# Fitting an antibody to dephospho-CoA kinase

The surface this antibody covers on dephospho-CoA kinase is a patch of helices and loops, where charged side chains surround a few polar and hydrophobic ones. Nothing here has been assayed: the structures and all effects on binding are a model's predictions.

Target: MMLIGLTGGIASGKSLVAEELKRLGAHLIDADEIAREVVKRGLPAYNEIVKEFGEKILNPDKTINRKVLGNIVFSNTELRRRLERITHPKIRKKIDKYIKEIKGRNPDAIIVVDAVG

Starting antibody variable domains: VH: EVQLQESGPSLVKPSQTLSLTCSVTGDSVKVDYWSWIRKFPGNKLEYMGYIDDDGDTDYHPSLKSRISITRDTSKNQHYLQLSSVTTEDTATYYCANYGGEYWGEGTLVTVSA VL: DIVLTQSPATLSVTPGDSVSLSCRASQSVASLLHWYQQKSHESPRLLIKYANELESGIPSRFSGSGSGTDFTLSINSVETEDFGMYFCQQIYGNGITFGGGTKLEIK

The two are predicted to dock like this:
């Protein structure tokens, strides 16, 4: 089993690299997609984020405004760590679970984790 | 079209463990978070805790020493165990999804000598 | 624990009346508050999420308002099927709690 971490910003062409690796037979785990699902409206992590950051980080439809939240945590290391404490344990556990599932079906799998930052 | 149904004994003796099953049909149990709530005589509701889609739990602090919520995703079931019960645990027990959109019919559990 | 105080405890009305039910929190819960209806021998039914979002399938005569500590459930022109218990629930604090309920009954 080979585990490859893929990182980079949106403008870096990361998505194109991930799709090419998938075309070549790699198993892709999209960490950003997992992060979005963990904080979906109505789940506990969503409620904790609203509690910690206030309603100012919400869109009019009450979904999380990722740009506003990102701006807040970009400039403040303590707030970024609070957001990470809410989200990273669940994201990491889901990634580990997907890796175990793929490895169980194909011990020789090449697994690419598409991570953001 | 999601349906939940509680099952288990309706009478439990003091000091024993109360054990209930919630059966879910219509959707997969592993894609939602599942809660237990109880309603005491006198219409007081108490949130007991939930189990998430990875099997991790979060319990109300007042119950943390006595409660266990578990699941079997292959059976679409999740379970409540409440140890060392007293007559004050007599209540109607409900299972529900975390968001509160779907509830079971509830089951009355009486704790009596 | 965050205490939710609902008032009045009982509200007697005639079908067609418009009513407001109050839920007051012991500390701010932002907008992290839900409303439920429970009729006799039935399970709770979610009406309002996050203070003011009407749940799918709930009649538009129900609405919610407020934030912080003071919340209101409003029923415009009460219908006979609306009689029963109403509970608020906060999901802000360490430990989810419910209010003590308001009984809406026929006059």
């Amino acid at each position: 089993m080979m585990l490859i971490g893929l990182t980079g910003g949106i403008a870096s062409g990361k998505s194109l690299v991930a799709e090419e690796l998938k075309r070549l037979g790699a198993h892709l785990i999209d960490a950003d997609e997992i992060a979005r699902e963990v904080v979906k409206r109505g789940l506990p992590a969503y409620n904790e984020i609203v509690k910690e950051f206030g309603e100012k980080i919400l869109n009019p439809d009450k979904t999380i405004n990722r740009k506003v939240l990102g701006n807040i945590v970009f400039s403040n290391t303590e707030l970024r760590r609070r957001l990470e404490r809410i989200t990273h344990p669940k994201i990491r556990k889901k990634i580990d679970k997907y890796i175990k599932e793929i490895k169980g079906r194909n011990p020789d799998a090449i697994i690419v984790v598409d991570a953001v930052g | 079209e999601v349906q939940l149904q509680e099952s288990g004994p309706s009478l439990v003796k003091p000091s024993q463990t109360l054990s209930l099953t919630c059966s879910v049909t219509g959707d997969s149990v592993k894609v939602d978070y599942w809660s237990w709530i109880r309603k005491f005589p006198g219409n007081k509701l108490e949130y007991m805790g939930y189990i998430d889609d990875d099997g991790d739990t979060d319990y109300h602090p007042s119950l943390k020493s006595r409660i266990s919520i578990t699941r079997d995703t292959s059976k679409n079931q999740h379970y409540l165990q409440l140890s060392s019960v007293t007559t004050e645990d007599t209540a109607t027990y409900y299972c529900a999804n975390y968001g509160g959109e779907y509830w079971g019919e509830g089951t009355l559990v009486t704790v009596s000598a | 624990d965050i205490v939710l105080t609902q008032s009045p405890a009982t509200l007697s009305v005639t079908p067609g009346d418009s009513v407001s039910l109050s839920c007051r929190a012991s500390q701010s819960v932002a907008s992290l508050l839900h409303w439920y209806q429970q009729k006799s021998h039935e399970s709770p039914r979610l009406l309002i999420k996050y203070a003011n979002e009407l749940e799918s399938g709930i009649p538009s005569r129900f609405s919610g308002s407020g934030s912080g500590t003071d919340f209101t459930l409003s029923i415009n022109s009460v219908e006979t099927e609306d009689f029963g218990m109403y509970f608020c629930q906060q999901i802000y604090g360490n430990g989810i709690t419910f209010g003590g309920g308001t009984k809406l009954e026929i006059k």

Numbering is sequential along each chain. Antibody residues are marked heavy or light, and all others belong to the target. Each step modifies the best design so far, called the incumbent, and is judged against it. Replacements are kept only when they produce a new incumbent.

## Step 1

Problem: What happens when light Ala30, in CDR-L1, changes to Tyr?

Solution: The variant is predicted to bind much worse. The alanine only grazes target Glu55, and with tyrosine no reliable binding pose emerges. The ring may be too bulky here.

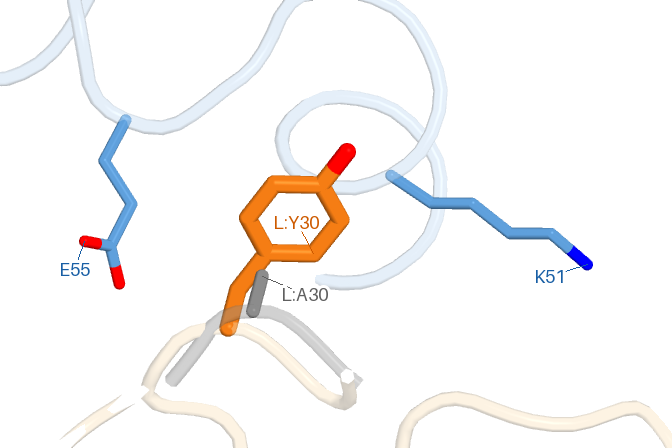
Light Ala30 to Tyr near Lys51 and Glu55, with the old side chain gray, the new one orange and target residues blue. Here and below, any dashes link polar atoms that lie close in one sampled model; the text goes by what most predictions agree on, which may be fewer bonds.

## Step 2

Problem: How do heavy Asp54 to Asn (CDR-H2), heavy Tyr98 to Ala (CDR-H3) and light Tyr92 to Asn (CDR-L3) fare together?

Solution: They are computed to be strongly unfavorable. They remove the aspartate's salt bridges to Lys90 and Lys97, the heavy-chain ring lying on Gly42, Leu43 and Pro44, and the light-chain ring against Lys51. The pose becomes uncertain, and no single loss can be blamed.

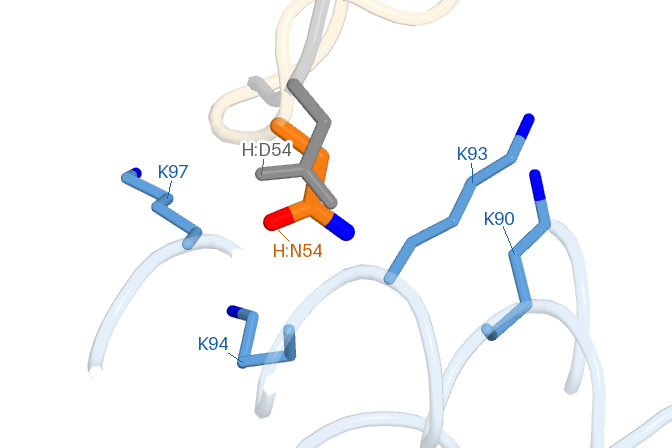
Heavy Asp54 to Asn, with target Lys90, Lys93, Lys94 and Lys97.

## Step 3

Problem: What follows from heavy Asp56 to Val (CDR-H2), light Ser31 to Tyr (CDR-L1) and light Glu53 to Asp (CDR-L2)?

Solution: This design is predicted to bind more weakly. Light Asp53 still pairs with Arg41, but valine cannot keep the salt bridge to Lys93, and heavy Asp54 loses its bridges too. The tyrosine trades a hydrogen bond to Glu55 for packing against Glu55 and Lys62.

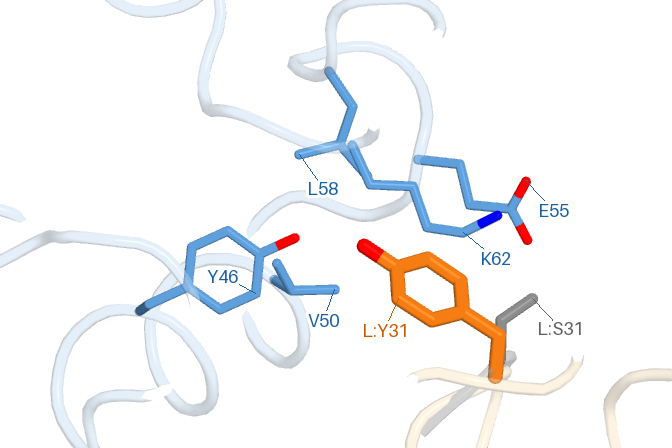
Light Ser31 to Tyr, with target Glu55, Leu58 and Lys62.

## Step 4

Problem: What do heavy Tyr33 to Gly (CDR-H1), heavy Tyr98 to Phe and heavy Gly99 to Phe (both CDR-H3) do?

Solution: The result is predicted to bind far worse. Glycine removes a ring covering Leu43 and Pro44, while heavy Phe98 lacks the hydroxyl for bonding to Asn47. With no dependable pose, the effect of the added bulk at heavy 99 is unclear.

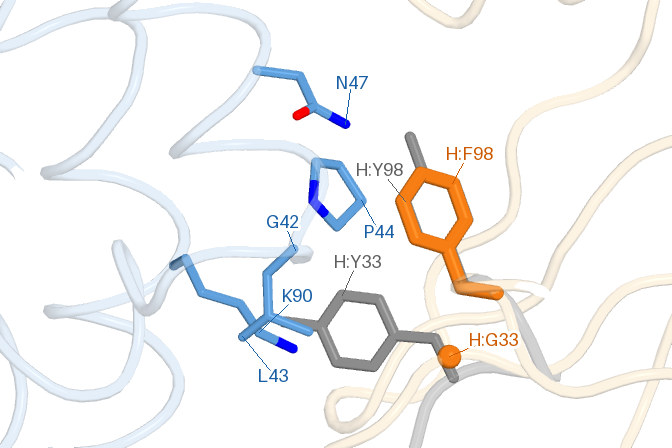
Heavy Tyr98 to Phe and Tyr33 to Gly, laid onto the earlier design's pose near target Leu43, Pro44 and Asn47.

## Step 5

Problem: How does heavy Tyr98 to Trp combine with light Tyr92 to Leu?

Solution: The pair is computed to be unfavorable. Tryptophan still covers Gly42 through Pro44, but hydrogen-bonds to the Gly42 backbone instead of Asn47. Leucine keeps the packing on Lys51 without the backbone hydrogen bond. Elsewhere, the CDR-H2 aspartates lose Lys90.

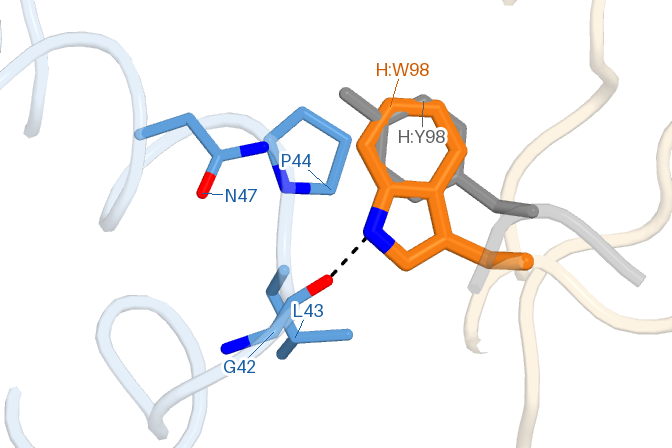
Heavy Tyr98 to Trp, with target Gly42, Leu43, Pro44 and Asn47.

## Step 6

Problem: What comes of light Asn52 to Leu (CDR-L2) with light Gly93 to Ser (CDR-L3)?

Solution: Predicted binding is essentially unchanged. The old residues only brush Lys62 and Lys51, respectively, and the new ones make no lasting contact, so little appears to be at stake.

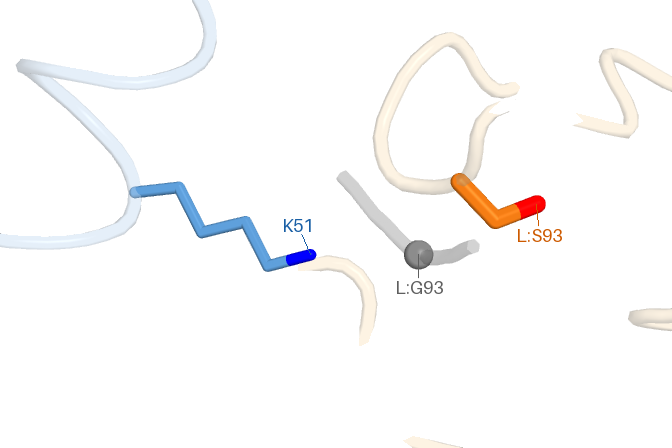
Light Gly93 to Ser, with target Lys51.

## Step 7

Problem: Where do heavy Asp54 to Ser, heavy Tyr98 to Phe and light Leu32 to Ile (CDR-L1) lead?

Solution: They give a design predicted to bind worse. Serine gives up the bridges to Lys90 and Lys97, and both heavy 98 and light Tyr50 lose hydrogen bonds to Asn47. Isoleucine adds packing on Asn47, apparently too little to compensate.

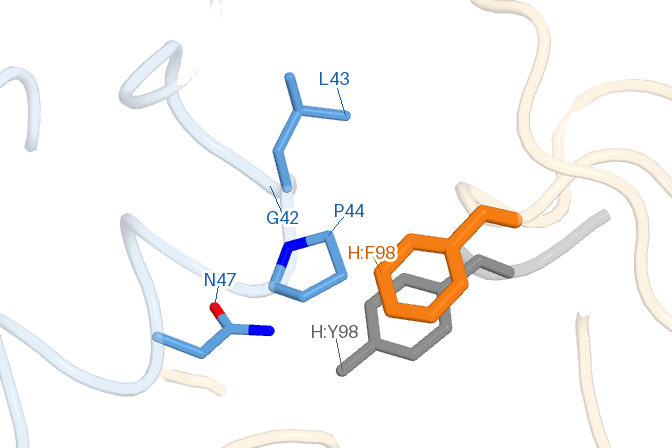
Heavy Tyr98 to Phe, with target Gly42, Pro44 and Asn47.

## Step 8

Problem: What does light Leu32 to Phe do alone?

Solution: It is computed to be unfavorable. Leucine rests on Val50, and the ring reaches Tyr46 and Asn47 as well. However, light Tyr50 and light Tyr92 lose hydrogen bonds, and light Ile91 loses its packing on Asn47. The larger side chain probably crowds its neighbors.

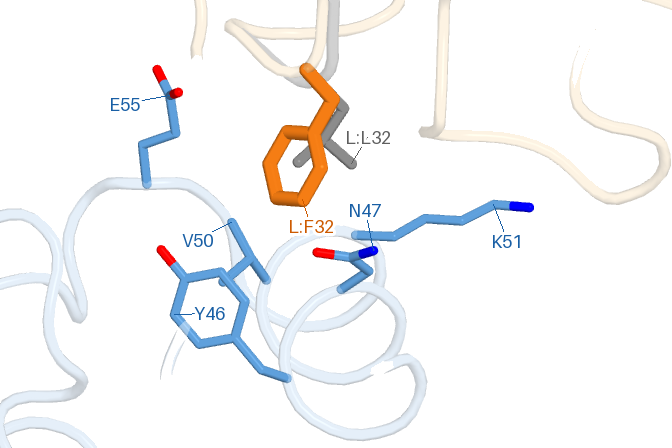
Light Leu32 to Phe, with target Tyr46, Asn47 and Val50.

## Step 9

Problem: What is the effect of light Ile91 to Gln, in CDR-L3?

Solution: The variant is predicted to bind more tightly and becomes the incumbent. Isoleucine merely packs against Asn47. Glutamine keeps that packing and adds hydrogen bonds to Asn47 and the Gly42 backbone. An amide seems to suit this polar spot, even though light Tyr50 loses its bond to Asn47.

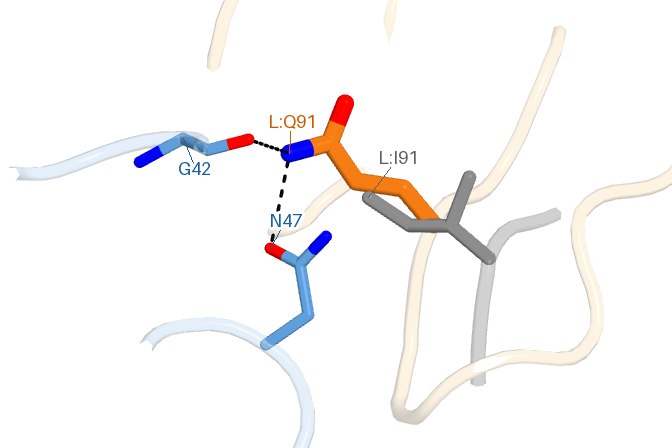
Light Ile91 to Gln, with target Gly42 and Asn47.

## Step 10

Problem: How does heavy Gly99 to Asn fare alongside light Tyr92 to Leu?

Solution: The pair is computed to be favorable, and both replacements enter the incumbent. Where glycine made no steady contact, asparagine packs on Gly42 and hydrogen-bonds to its backbone. Leucine extends the packing from Lys51 to hydrophobic Val50. It also appeared in step 5, so its own contribution remains uncertain.

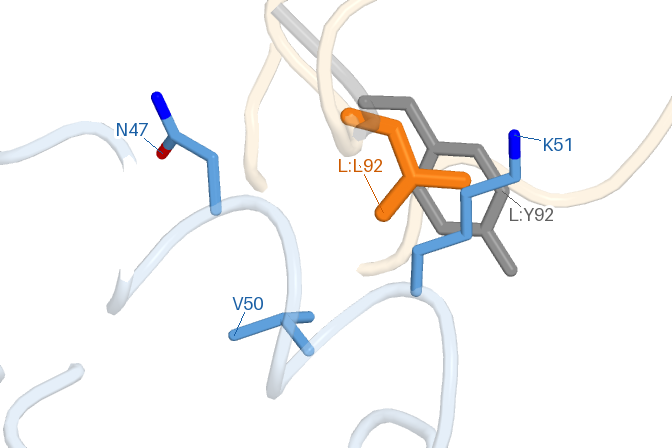
Light Tyr92 to Leu, with target Asn47, Val50 and Lys51.

## Step 11

Problem: What happens with light Gln91 to Asn and light Ile96 to Arg, both in CDR-L3?

Solution: This design is predicted to bind much more weakly. The shorter amide hardly reaches Asn47, and the backbone hydrogen bonds from light 91 and light Gly93 to that residue vanish. Neither residue at light 96 holds the target, though arginine could disturb the loop.

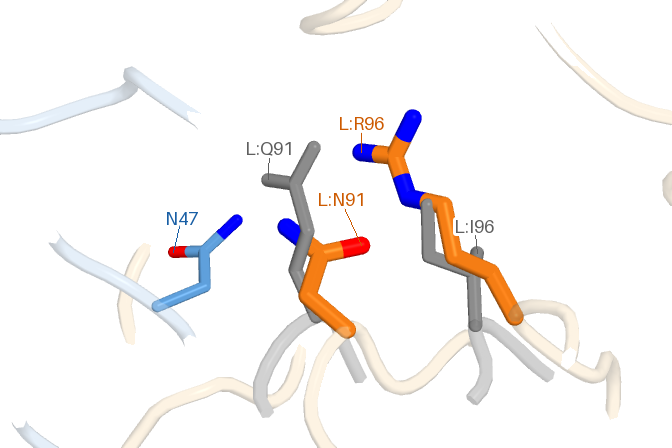
Light Gln91 to Asn and Ile96 to Arg, with target Asn47.

## Step 12

Problem: What results from heavy Tyr98 to Leu, light Asn52 to Asp and light Gln91 to Gly?

Solution: The combination is computed to be highly unfavorable. Aspartate gains a salt bridge to Lys62, and leucine still meets Pro44. But heavy 98, light 91 and light Gly93 all stop hydrogen-bonding to Asn47, which plausibly outweighs the new charge pair.

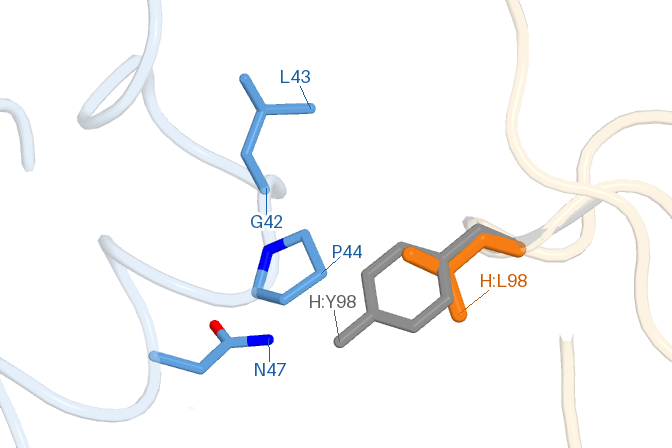
Heavy Tyr98 to Leu, with target Pro44 and Asn47.

## Step 13

Problem: How do heavy Tyr98 to Phe, light Leu32 to Asp and light Tyr50 to Met (CDR-L2) perform?

Solution: The variant is predicted to bind worse. Phenylalanine and methionine pack more widely, but lose the tyrosines' hydrogen bonds to Asn47 and Gly42, respectively. Aspartate, a poor match for nonpolar surfaces, gives up leucine's packing on Tyr46 and Val50.

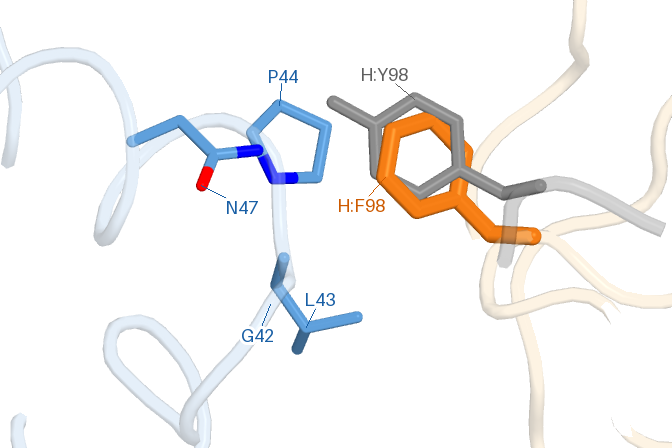
Heavy Tyr98 to Phe, with target Gly42, Leu43, Pro44 and Asn47.

## Step 14

Problem: What do heavy Asp58 to Tyr (CDR-H2), light Ala30 to Asn and light Ser31 to Pro bring?

Solution: The design is predicted to bind better and takes over as incumbent. Tyrosine makes no steady contact but removes a negative charge near Glu48. Asparagine hydrogen-bonds to Glu55, as the serine did before, while proline packs on Leu58 and Lys62. Any of these could contribute.

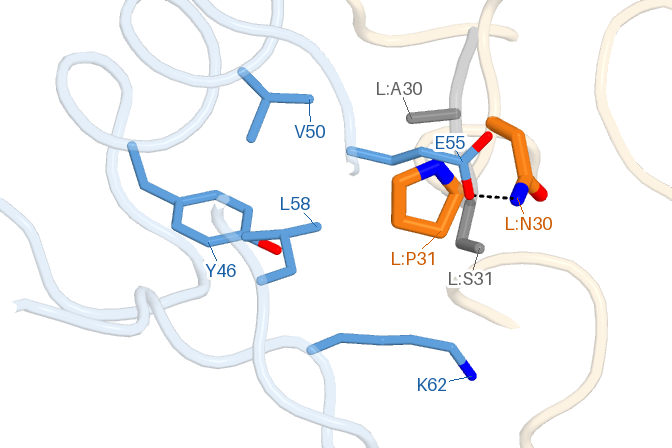
Light Ser31 to Pro and Ala30 to Asn, with target Glu55, Leu58 and Lys62.

## Step 15

Problem: What does light Pro31 to Arg change?

Solution: The variant is predicted to bind far more weakly. Arginine forms a salt bridge with Glu55, but brings positive charge close to Lys62 and abandons Leu58. Light Asn30 and light Tyr50 also lose hydrogen bonds. A compact, uncharged residue seems to fit better between these opposite charges.

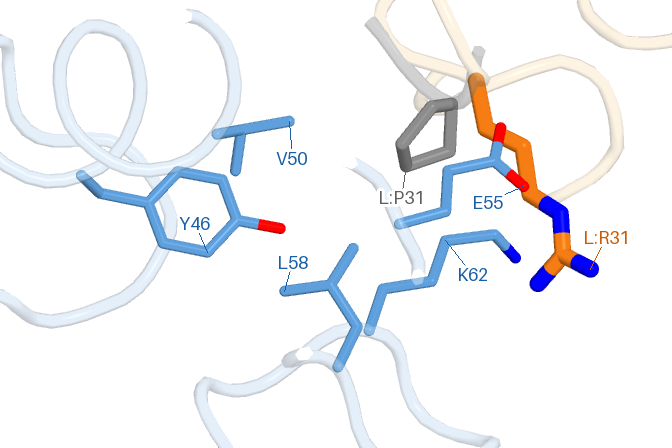
Light Pro31 to Arg, with target Glu55, Leu58 and Lys62.

## Step 16

Problem: How does light Leu32 to Phe behave in the present incumbent?

Solution: It is computed to be strongly unfavorable. The ring adds Tyr46 to leucine's contacts, but light Leu92 leaves Val50 and light Gly93 loses its backbone bond to Asn47. As in step 8, the bulk appears to displace CDR-L3.

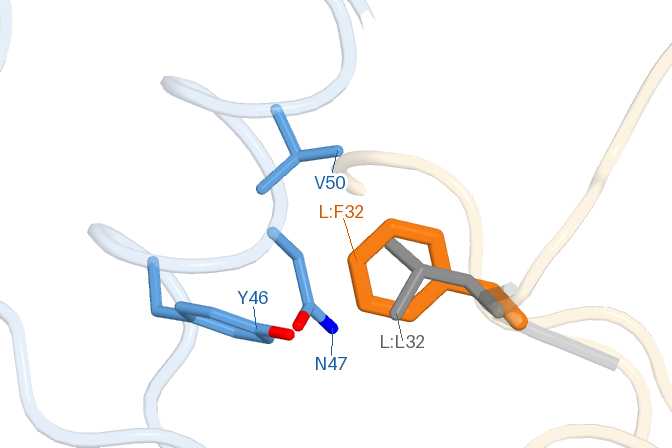
Light Leu32 to Phe, with target Tyr46, Asn47 and Val50.

## Step 17

Problem: What follows from heavy Asp56 to Thr with light Gln91 to Arg?

Solution: The design is predicted to bind about as well as the incumbent, which stays. Threonine holds Lys93 through a hydrogen bond in place of a salt bridge. Light Gln91 by now only grazes Asn47, and arginine does the same.

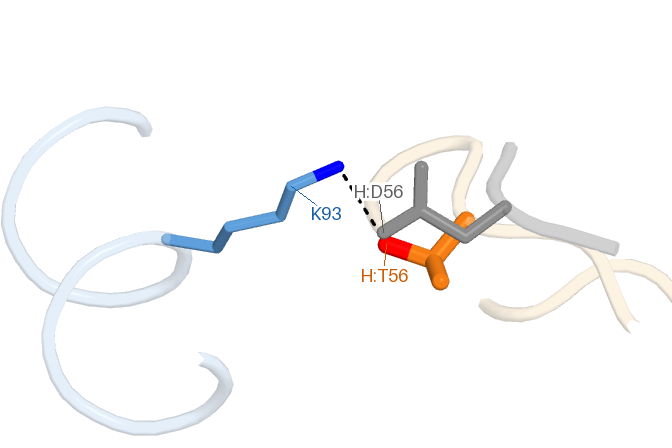
Heavy Asp56 to Thr, with target Lys93.

## Step 18

Problem: How do heavy Asp56 to Gln and light Leu92 to Arg work together?

Solution: The variant is predicted to bind much worse. Glutamine loses Lys93, and arginine swaps packing on Val50 and Lys51 for a hydrogen bond to the Lys51 backbone. The antibody shifts, taking heavy Tyr33 off Leu43 and heavy Tyr50 off Pro44.

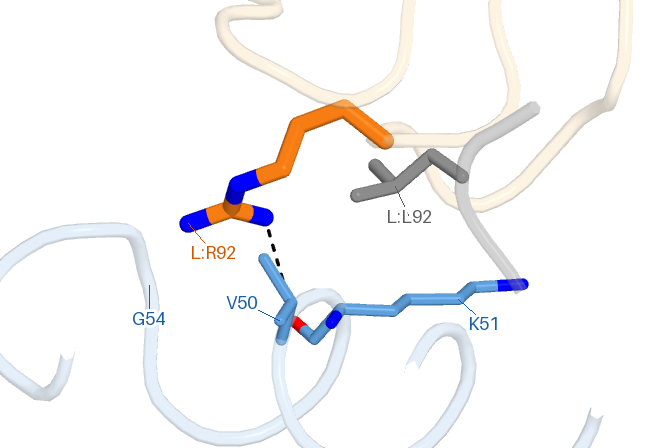
Light Leu92 to Arg, with target Val50, Lys51 and Gly54.

## The resulting design

The best design comes from step 14. It carries heavy Tyr58 and Asn99 and light Asn30, Pro31, Gln91 and Leu92. It is predicted to bind far better than the starting antibody, with a confidently modelled interface.

Final sequence: VH: EVQLQESGPSLVKPSQTLSLTCSVTGDSVKVDYWSWIRKFPGNKLEYMGYIDDDGDTYYHPSLKSRISITRDTSKNQHYLQLSSVTTEDTATYYCANYNGEYWGEGTLVTVSA VL: DIVLTQSPATLSVTPGDSVSLSCRASQSVNPLLHWYQQKSHESPRLLIKYANELESGIPSRFSGSGSGTDFTLSINSVETEDFGMYFCQQQLGNGITFGGGTKLEIK

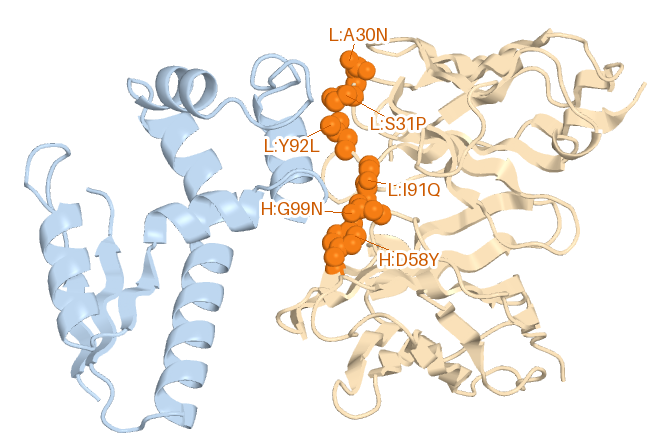
The final complex, with the target pale blue, the antibody pale orange and side chains that differ from the start as orange spheres.

## What this target wants

The predictions favor tyrosines at heavy 33, 50 and 98 around Pro44, with heavy Tyr98 also hydrogen-bonding to Asn47. Acidic residues suit the basic patches: heavy Asp53, Asp54 and Asp56 face Lys93, Lys94 and Lys97, while light Glu53 meets Arg41 and Lys62. Threonine appears tolerable at heavy 56.

Near Gly42 and Asn47, the favored designs use hydrogen-bonding residues: heavy Asn99, light Tyr50 and a long polar side chain at light 91. Val50 is best served by leucines at light 32 and 92. Light Asn30 suits Glu55, and light Pro31 suits Leu58 and Lys62.

The predictions argue against tyrosine at light 30, phenylalanine at light 32 and arginine at light 31. Less certainly, since those replacements came in groups, they discourage replacing heavy Tyr98, neutralizing heavy Asp54, shortening light 91 or keeping an acid near Glu48. An added contact tends to be a poor trade when it costs the neighbors theirs.